# Reading an antibody interface with an ACT domain-containing protein

The target is an ACT domain-containing protein from Actinomycetospora, and the sequence used here may be a single domain of it. The binder, an antibody Fv, is modelled against a site made of helical surface and neighbouring loops.

Target sequence: MTTLEPARTATPSTADVERAVNGPGRRPSRLPRPWTIVTTGGMPGVMTLASSLCELGYRVPDFSVDVHEGVSCSSVSCTVALTTGECSEFAEQLRLLPGVLSVEPY

Starting Fv: VH: QVQLVQSGAEVKKPGASVKVSCKASGYTSTGYVIHWVRQAPGQGLEWMGWILTGSGVTNYAQKVQGRVTMTADTSTSTAYMDLRSLRSDDTAVYYCARYEPRKGLAVWGQGTTVTVSS VL: DIVMTQTPLSLSVTPGQPASISCKSSQSLLVPDDRNLLYWYLQKPGQPPQLLIYEASNRASGVPDRFSGSGSGTDFTLKISRVEAEDVGIYYCMQGLSLPVTFGQGTKVEIK

The predicted pose of the binder on its target:
Amino acid sequence: MTTLEPARTATPSTADVERAVNGPGRRPSRLPRPWTIVTTGGMPGVMTLASSLCELGYRVPDFSVDVHEGVSCSSVSCTVALTTGECSEFAEQLRLLPGVLSVEPY
Amino acid sequence: QVQLVQSGAEVKKPGASVKVSCKASGYTSTGYVIHWVRQAPGQGLEWMGWILTGSGVTNYAQKVQGRVTMTADTSTSTAYMDLRSLRSDDTAVYYCARYEPRKGLAVWGQGTTVTVSS
Amino acid sequence: DIVMTQTPLSLSVTPGQPASISCKSSQSLLVPDDRNLLYWYLQKPGQPPQLLIYEASNRASGVPDRFSGSGSGTDFTLKISRVEAEDVGIYYCMQGLSLPVTFGQGTKVEIK
């Protein structure tokens, strides 16, 4: 390599940054990651969450719901296929949805 | 600070459609939730639905389901509410409001008056 | 749908005197972490609604401390310790627990 040509600048992709941060030989992959999501609005609120996950394009290998009588909240346990780097973005996006009270990794 | 600026007043005949715009200015993220709320003359506030910008996920009030379409253009930071098959009881001021977690409907547009008369 | 009921619907107040507005919901608005999904708005003449109180008792940014919210479950109160001319308008409570989002009928506050 000579010093006569200017170096190219490139913006690394999110995947490139994750490989650099996670060390040599590691490749980020989408792994099933468990989440607990609390919703309001009863079954209609749960259905809104489920449809939003689908419309947002997330892969959800399992999805289970405990509807709590006497409290206006439902507890949703689900698994979402995400890279490590996608987890905070996923949580923040879902917290924007009306009727979502909390989003926590399990 | 986020501000929401809406399109100008509209006068329509029954059976027509209206499309109201809501432009966000100031610092905004690429995804946020816009609610639409209307207020008939001398009446209270009535919720119409919401849209998550970026993705286009929506939820509509049952009363307007089938007649309303909410969209957003992220390149211009503008949300739209299209109401079809207008009737005289759709005469109202239409507001957009930005949802903020914990704070609810924290920022409101100035309102768009829609008058439906024969 | 959650019905929100405000009383009184109209209130005429001498400047400097206190005012109190009640909002009752047909269902409890209490959720985990001791939060109540109840919001207060002021709509001044010719203006859109503006947020005063979120989650029953927290003042929004820039809202004077003469405004306070209290209550839990189904019964909520907005108090203005000393009403000023700029406080004229219609006050609404709103629930954020379930769709559709619903508002109280409004309480019109005017100066005598």
């Amino acid at each position: 390599m000579t010093t006569l040509e200017p170096a190219r600048t490139a913006t690394p992709s999110t995947a490139d940054v994750e490989r650099a941060v996670n060390g040599p030989g590691r490749r980020p992959s989408r792994l099933p990651r468990p989440w607990t999501i609390v919703t309001t609005g009863g079954m209609p609120g749960v259905m809104t969450l489920a449809s939003s996950l689908c419309e947002l394009g997330y892969r959800v290998p399992d999805f289970s719901v405990d509807v709590h009588e006497g409290v206006s909240c439902s507890s949703v346990s689900c698994t979402v296929a995400l890279t490590t780097g996608e987890c905070s973005e996923f949580a923040e996006q879902l917290r924007l949805l009306p009727g979502v009270l909390s989003v926590e990794p399990y | 600070q986020v501000q929401l600026v809406q399109s100008g007043a509209e006068v329509k005949k029954p059976g027509a459609s209206v499309k109201v715009s809501c432009k966000a200015s100031g610092y905004t993220s690429t995804g946020y939730v816009i609610h639409w709320v209307r207020q008939a003359p001398g009446q209270g506030l009535e919720w119409m639905g919401w849209i998550l910008t970026g993705s286009g996920v929506t939820n509509y009030a049952q009363k307007v389901q089938g007649r309303v379409t909410m969209t957003a253009d992220t390149s211009t930071s503008t949300a739209y509410m299209d109401l079809r098959s207008l009737r005289s009881d759709d005469t109202a001021v239409y507001y957009c409001a930005r949802y903020e977690p914990r704070k609810g409907l924290a920022v409101w547009g100035q309102g768009t008056t829609v008058t439906v008369s024969s | 749908d959650i019905v929100m009921t405000q009383t009184p619907l109209s209130l005429s107040v001498t400047p400097g005197q206190p005012a109190s507005i009640s909002c009752k919901s047909s269902q409890s608005l209490l959720v985990p972490d001791d939060r109540n999904l109840l919001y207060w708005y002021l709509q001044k003449p010719g203006q859109p609604p503006q947020l005063l109180i979120y989650e029953a008792s927290n003042r929004a940014s820039g809202v004077p401390d003469r405004f306070s919210g209290s209550g839990s479950g189904t019964d909520f109160t907005l108090k203005i310790s000393r009403v000023e001319a700029e406080d004229v308008g219609i006050y609404y409570c709103m629930q954020g627990l379930s769709l559709p989002v619903t508002f109280g009928q409004g309480t019109k506050v005017e100066i005598k």

All structures and binding effects below are computed rather than measured, so they may be mistaken. Binder residues are marked HC (heavy chain) or LC (light chain) and are numbered sequentially along each chain, not by an antibody scheme.

At the start, HC Val33, His35, Trp50, Tyr99 and Pro101 gather around a hydrophobic stretch of the target, Leu96 to Pro98. HC Val57 rests on a target helix, and HC Asn59 hydrogen-bonds to target Thr48. LC Val31, Pro32 and Leu97 together cover target Thr40, Ser72, Cys73 and Leu101.

Each candidate is built from, and compared with, the best design so far, called the template.

## The light-chain loops and CDR-H3

The first candidate carries LC p.Ser28Asp and is predicted to roughly match the template in binding the target. Neither serine nor aspartate makes lasting contact from this CDR-L1 position, so the new charge probably has little to act on. The template stays as it is.

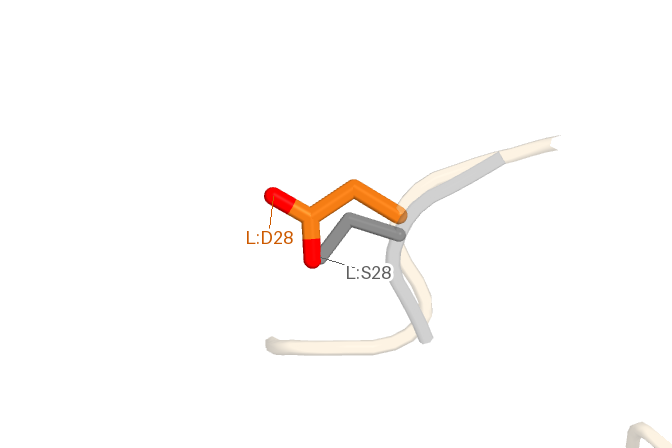
LC p.Ser28Asp, with the old side chain in gray and the new in orange; target residues, blue in close-ups, are too distant to be drawn here. Here and below, any dashes link polar atoms that lie close in one sampled model; only those that persist from model to model count as bonds in the text.

Should HC p.Glu100Asp / LC p.Leu97Tyr be made, predicted recognition of the target improves greatly. In CDR-L3, LC Leu97 lies against target Thr40 and Ser72, with a backbone hydrogen bond to the former. Tyrosine keeps these contacts, adds packing and a backbone-to-backbone bond with target Gly41, and hydrogen-bonds to the target backbone at Gly41 and Ser72.

HC position 100 has no steady contact with either side chain, while HC His35 loses its packing on target Pro98, and HC Tyr99 and Pro101 lose theirs on target Leu96. The tyrosine seems the likelier source of the gain, but the two changes are not tested apart. Both enter the template.

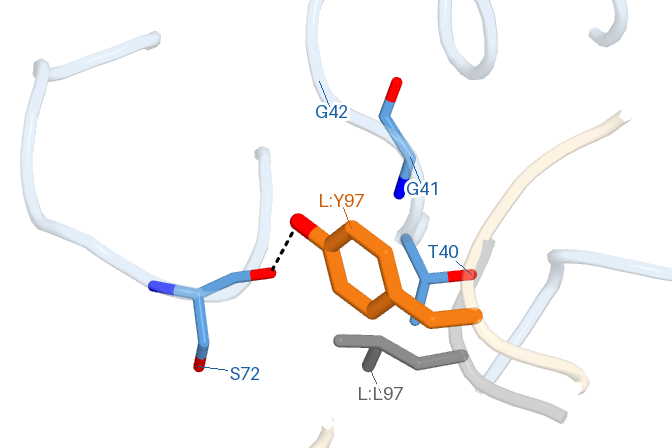
LC p.Leu97Tyr beside target Thr40, Gly41, Gly42 and Ser72.

After HC p.Tyr99Val, the computed affinity is far lower. In the template, this CDR-H3 tyrosine leans on target Pro98, and valine is probably too short to replace its ring. The candidate cannot be placed reliably on the target, so its own contacts are unknown.

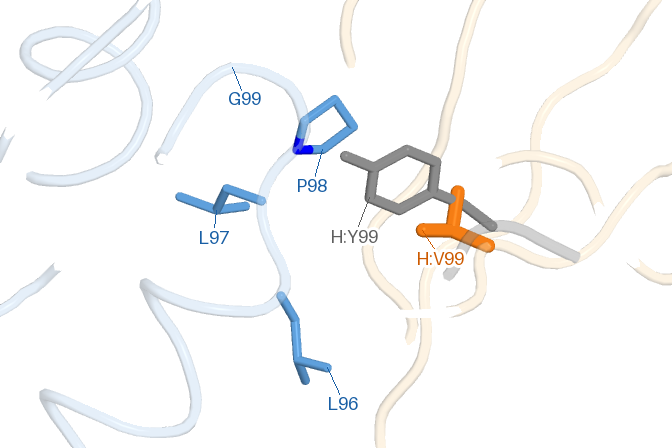
HC p.Tyr99Val, overlaid on the template pose, near target Leu96, Leu97, Pro98 and Gly99.

## CDR-H2 and the contacts with the target's loops

With HC p.Ser55Asp / LC p.Pro32Thr, the binder is predicted to underperform the template by a wide margin. HC Ser55 only grazes target Leu56 and Gln93, whereas LC Pro32 sits against target Cys73. No dependable complex emerges, and this pair alone cannot show whether the added charge or the lost proline is responsible.

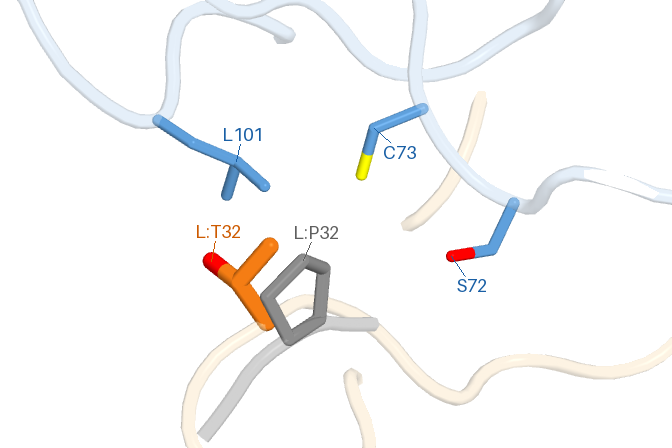
LC p.Pro32Thr, overlaid on the template pose, near target Ser72, Cys73 and Leu101.

Should HC p.Tyr99Ile be made, recognition is expected to deteriorate sharply. Isoleucine is larger than valine, yet it too leaves the binding geometry uncertain. Hydrophobicity alone therefore seems insufficient opposite target Pro98. Aromatic rings often stack well on proline, and neither branched side chain offers such a flat face.

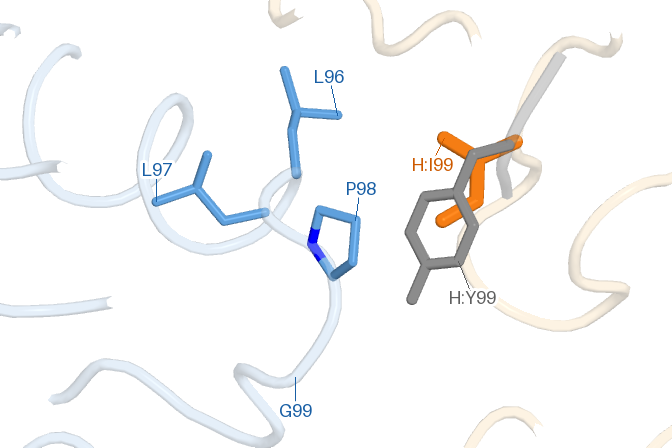
HC p.Tyr99Ile on the template pose, with target Leu96 through Gly99.

After LC p.Tyr97His, the predicted affinity is lower. Histidine preserves the contacts with target Thr40 and Ser72 but gives up all those with target Gly41. HC Asn59 regains its bond to target Thr48 and HC Pro101 its contact with target Leu96, without making up the difference. The smaller ring appears to engage too little of the loop.

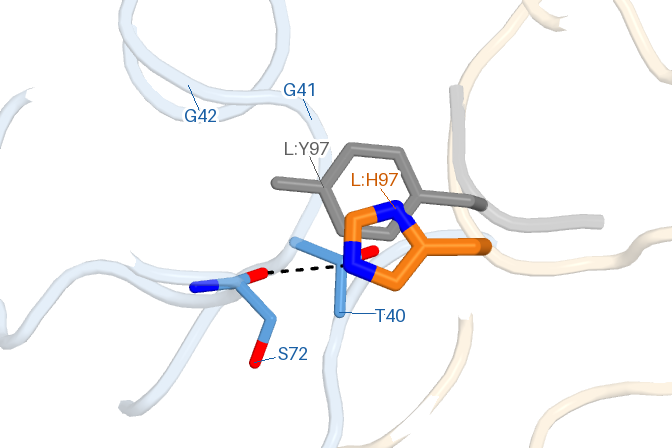
LC p.Tyr97His facing target Thr40, Gly41, Gly42 and Ser72.

The candidate carrying HC p.Val57Thr falls far short of the template in modelled binding. HC Val57, in CDR-H2, nestles against target Ser52, Glu55 and Leu56. Threonine has nearly the same shape but trades a methyl for a hydroxyl, and it yields no trustworthy pose. This suggests that the helical patch prefers a nonpolar partner.

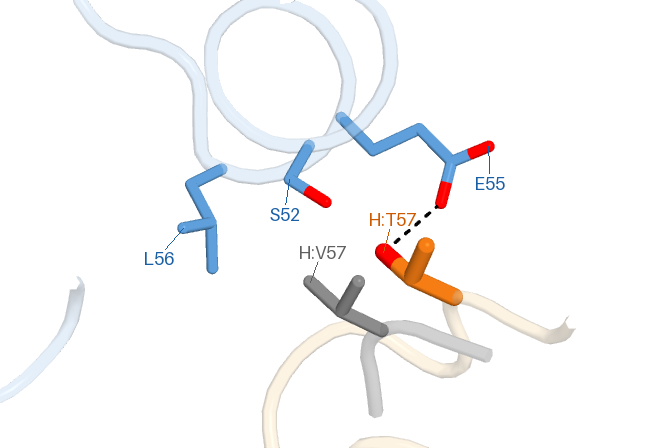
HC p.Val57Thr beside target Ser52, Glu55 and Leu56.

Should LC p.Tyr97Thr be made, predicted recognition deteriorates. The backbone hydrogen bonds to target Thr40 and Gly41 survive, but the packing and the side-chain hydrogen bonds disappear. Backbone pairing apparently supplies only part of what this position can contribute.

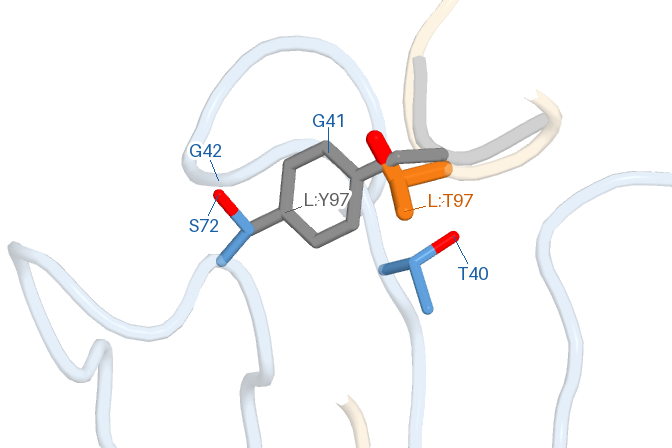
LC p.Tyr97Thr with target Thr40, Gly41, Gly42 and Ser72.

After HC p.Val57Arg, the computed affinity is much lower. Target Glu55 might look like a salt-bridge partner, but no reliable complex forms to support that idea. As with threonine, a polar side chain probably makes a poor substitute for valine against the helix, and arginine brings considerable bulk too.

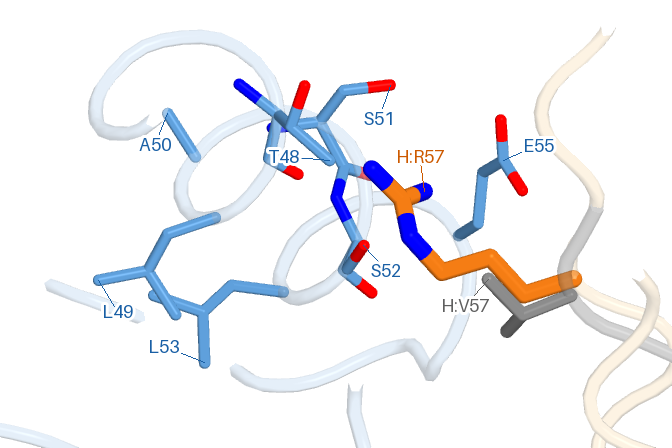
HC p.Val57Arg on the template pose, near target Thr48 through Leu53 and Glu55.

Carrying LC p.Pro32Thr alone, the binder is predicted to underperform the template severely. Proline touches target Cys73 and may also hold CDR-L1 in shape, and with threonine the Fv has no clear placement. This change is enough to account for the earlier paired result, which leaves the effect of HC p.Ser55Asp unknown.

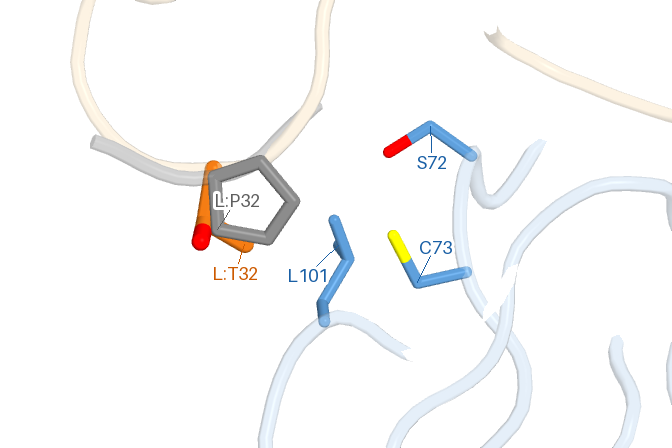
LC p.Pro32Thr on the template pose, beside target Ser72, Cys73 and Leu101.

## The heavy chain around target Leu96 to Pro98

Should HC p.His35Phe be made, recognition is expected to deteriorate greatly. This CDR-H1 histidine only brushes target Pro98, and the candidate gives no dependable structure, so contacts do not explain the size of the loss. A larger ring without hydrogen-bonding groups might disturb packing within the antibody itself.

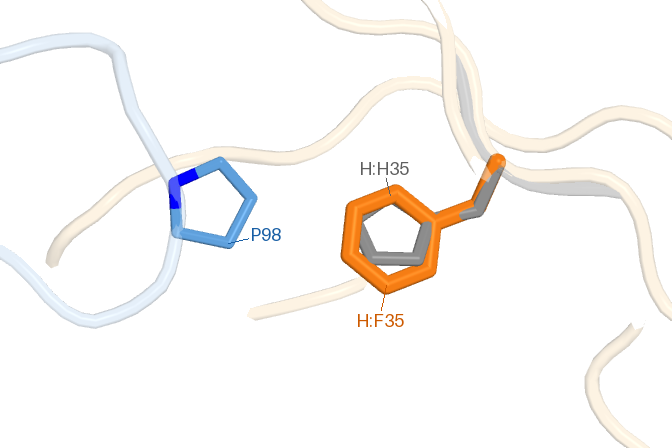
HC p.His35Phe, overlaid on the template pose, near target Pro98.

After HC p.Val57Leu, the predicted affinity is higher. Leucine retains valine's contacts with target Ser52, Glu55 and Leu56 and also reaches target Leu97. Unlike threonine and arginine it is wholly nonpolar, and its extra length plausibly bridges the helix and the hydrophobic stretch. This candidate becomes the template.

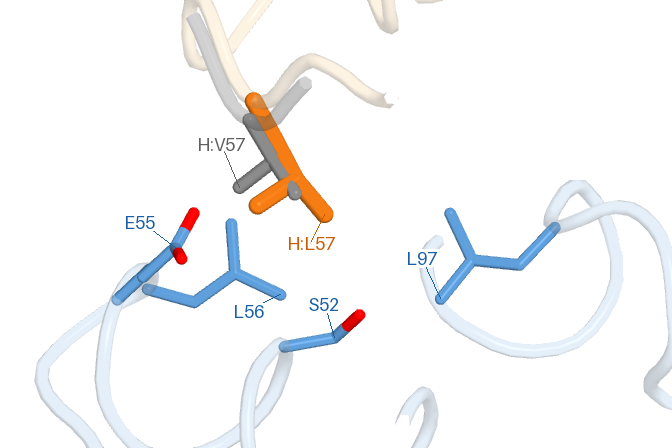
HC p.Val57Leu among target Ser52, Glu55, Leu56 and Leu97.

The candidate with HC p.Gly31Asn outperforms the template in computed binding. In CDR-H1, glycine makes glancing contact with target Leu96, while asparagine lightly touches target Gln93 as well. Nearby, HC Leu52 gains packing against target Leu97. With direct contact so faint, the benefit may come from a small adjustment of the loops. The change is carried forward.

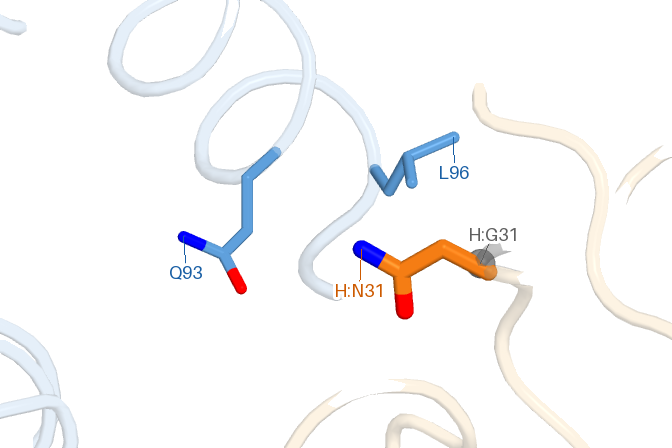
HC p.Gly31Asn near target Gln93 and Leu96.

## The rim of the interface, CDR-L3 and CDR-H2

Should LC p.Arg35Phe / LC p.Tyr97Gln be made, modelled recognition deteriorates steeply. LC Arg35 just reaches target Leu101, while LC Tyr97 holds target Thr40, Gly41 and Ser72. Losing the tyrosine is a plausible cause, given the histidine and threonine results, but the new pose is uncertain and the phenylalanine may contribute.

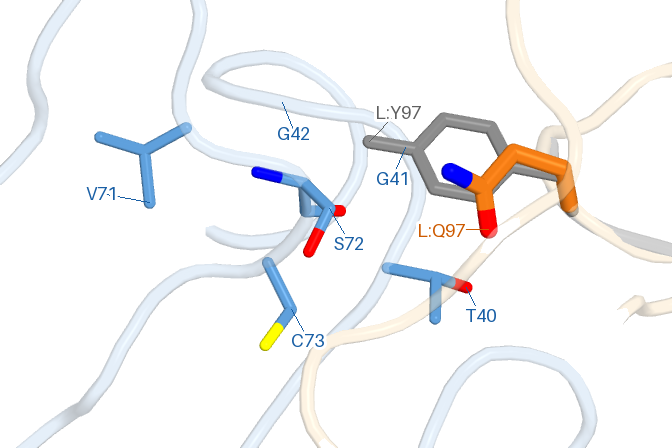
LC p.Tyr97Gln on the template pose, near target Thr40 to Gly42 and Val71 to Cys73.

After HC p.His35Gln / HC p.Ser55Glu, the expected affinity is far lower. Both original residues make only marginal contact, HC His35 with target Pro98 and HC Ser55 with target Leu56 and Gln93. Without a credible model of the complex, lost internal support cannot be told apart from an unwelcome negative charge.

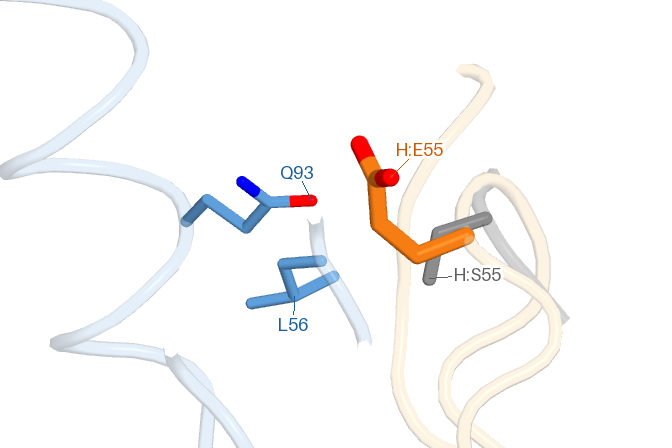
HC p.Ser55Glu, overlaid on the template pose, near target Leu56 and Gln93.

With LC p.Tyr97Lys / LC p.Ser98Glu, the candidate is predicted to bind much more weakly than the template. A flexible cation replaces the ring that lies on target Thr40, Gly41 and Ser72, and an anion replaces a serine that skims target Gly41. These uncharged loops may accommodate charges poorly, though the pose is unresolved and neither change is isolated.

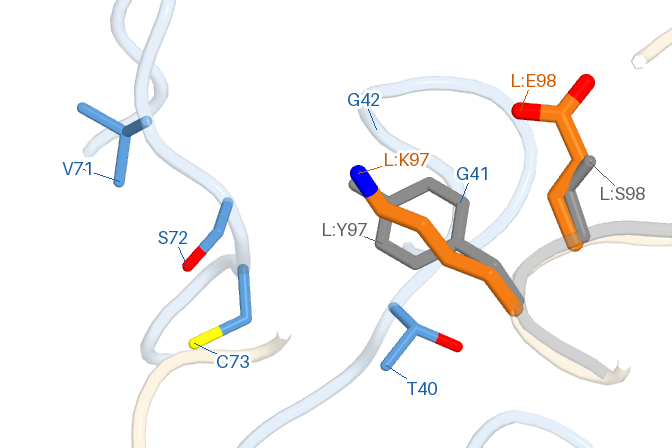
LC p.Tyr97Lys / LC p.Ser98Glu on the template pose, near target Thr40 to Gly42 and Val71 to Cys73.

Should HC p.Leu52Tyr be made, predicted recognition becomes far poorer. In CDR-H2, HC Leu52 fits against target Gln93, Leu96 and Leu97. Tyrosine gains contact with target Leu56 and a hydrogen bond to target Gln93 but leaves target Leu96. The pose also shifts, and LC Tyr97 loses its backbone-to-backbone bond with target Gly41. The larger ring seems to gain local contacts at the expense of the overall fit.

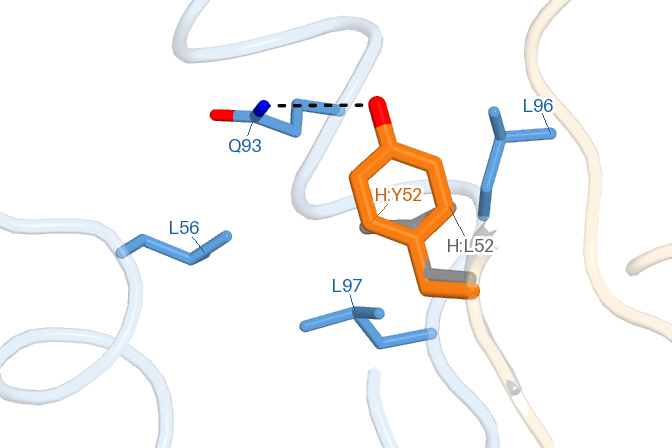
HC p.Leu52Tyr among target Leu56, Gln93, Leu96 and Leu97.

## The whole interface

The best design carries HC p.Gly31Asn / HC p.Val57Leu / HC p.Glu100Asp / LC p.Leu97Tyr. It is predicted to bind far better than the starting Fv, and its interface is modelled with confidence.

Final Fv: VH: QVQLVQSGAEVKKPGASVKVSCKASGYTSTNYVIHWVRQAPGQGLEWMGWILTGSGLTNYAQKVQGRVTMTADTSTSTAYMDLRSLRSDDTAVYYCARYDPRKGLAVWGQGTTVTVSS VL: DIVMTQTPLSLSVTPGQPASISCKSSQSLLVPDDRNLLYWYLQKPGQPPQLLIYEASNRASGVPDRFSGSGSGTDFTLKISRVEAEDVGIYYCMQGYSLPVTFGQGTKVEIK

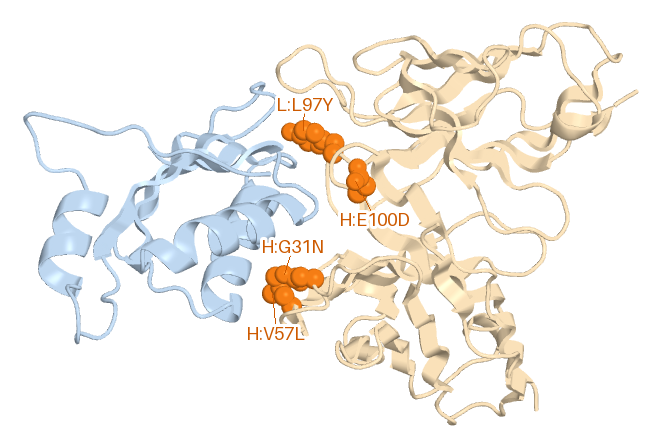
The final complex, with the target in pale blue, the binder in pale orange and the side chains that differ from the start as orange spheres.

The predictions favor a largely nonpolar heavy-chain surface over target Leu96 to Pro98, supplied by HC Val33, Trp50, Leu52 and Tyr99. At HC 99, the aromatic ring is preferred to branched aliphatic side chains. HC 57 does best with leucine, which reaches both the helix and target Leu97, and HC 31 does better with asparagine than with glycine.

On the light chain, they favor tyrosine at LC 97, where a ring that can also hydrogen-bond engages target Thr40, Gly41 and Ser72. LC Pro32 is worth keeping against target Cys73, with LC Val31 alongside it on target Leu101.

The same predictions argue against polar or charged residues at HC 57, a bulky ring at HC 52 and smaller side chains at LC 97. They also discourage replacing HC His35, however light its contact appears. Acidic residues at HC 55 and LC 98 remain doubtful, since they appear only in pairs that fare poorly.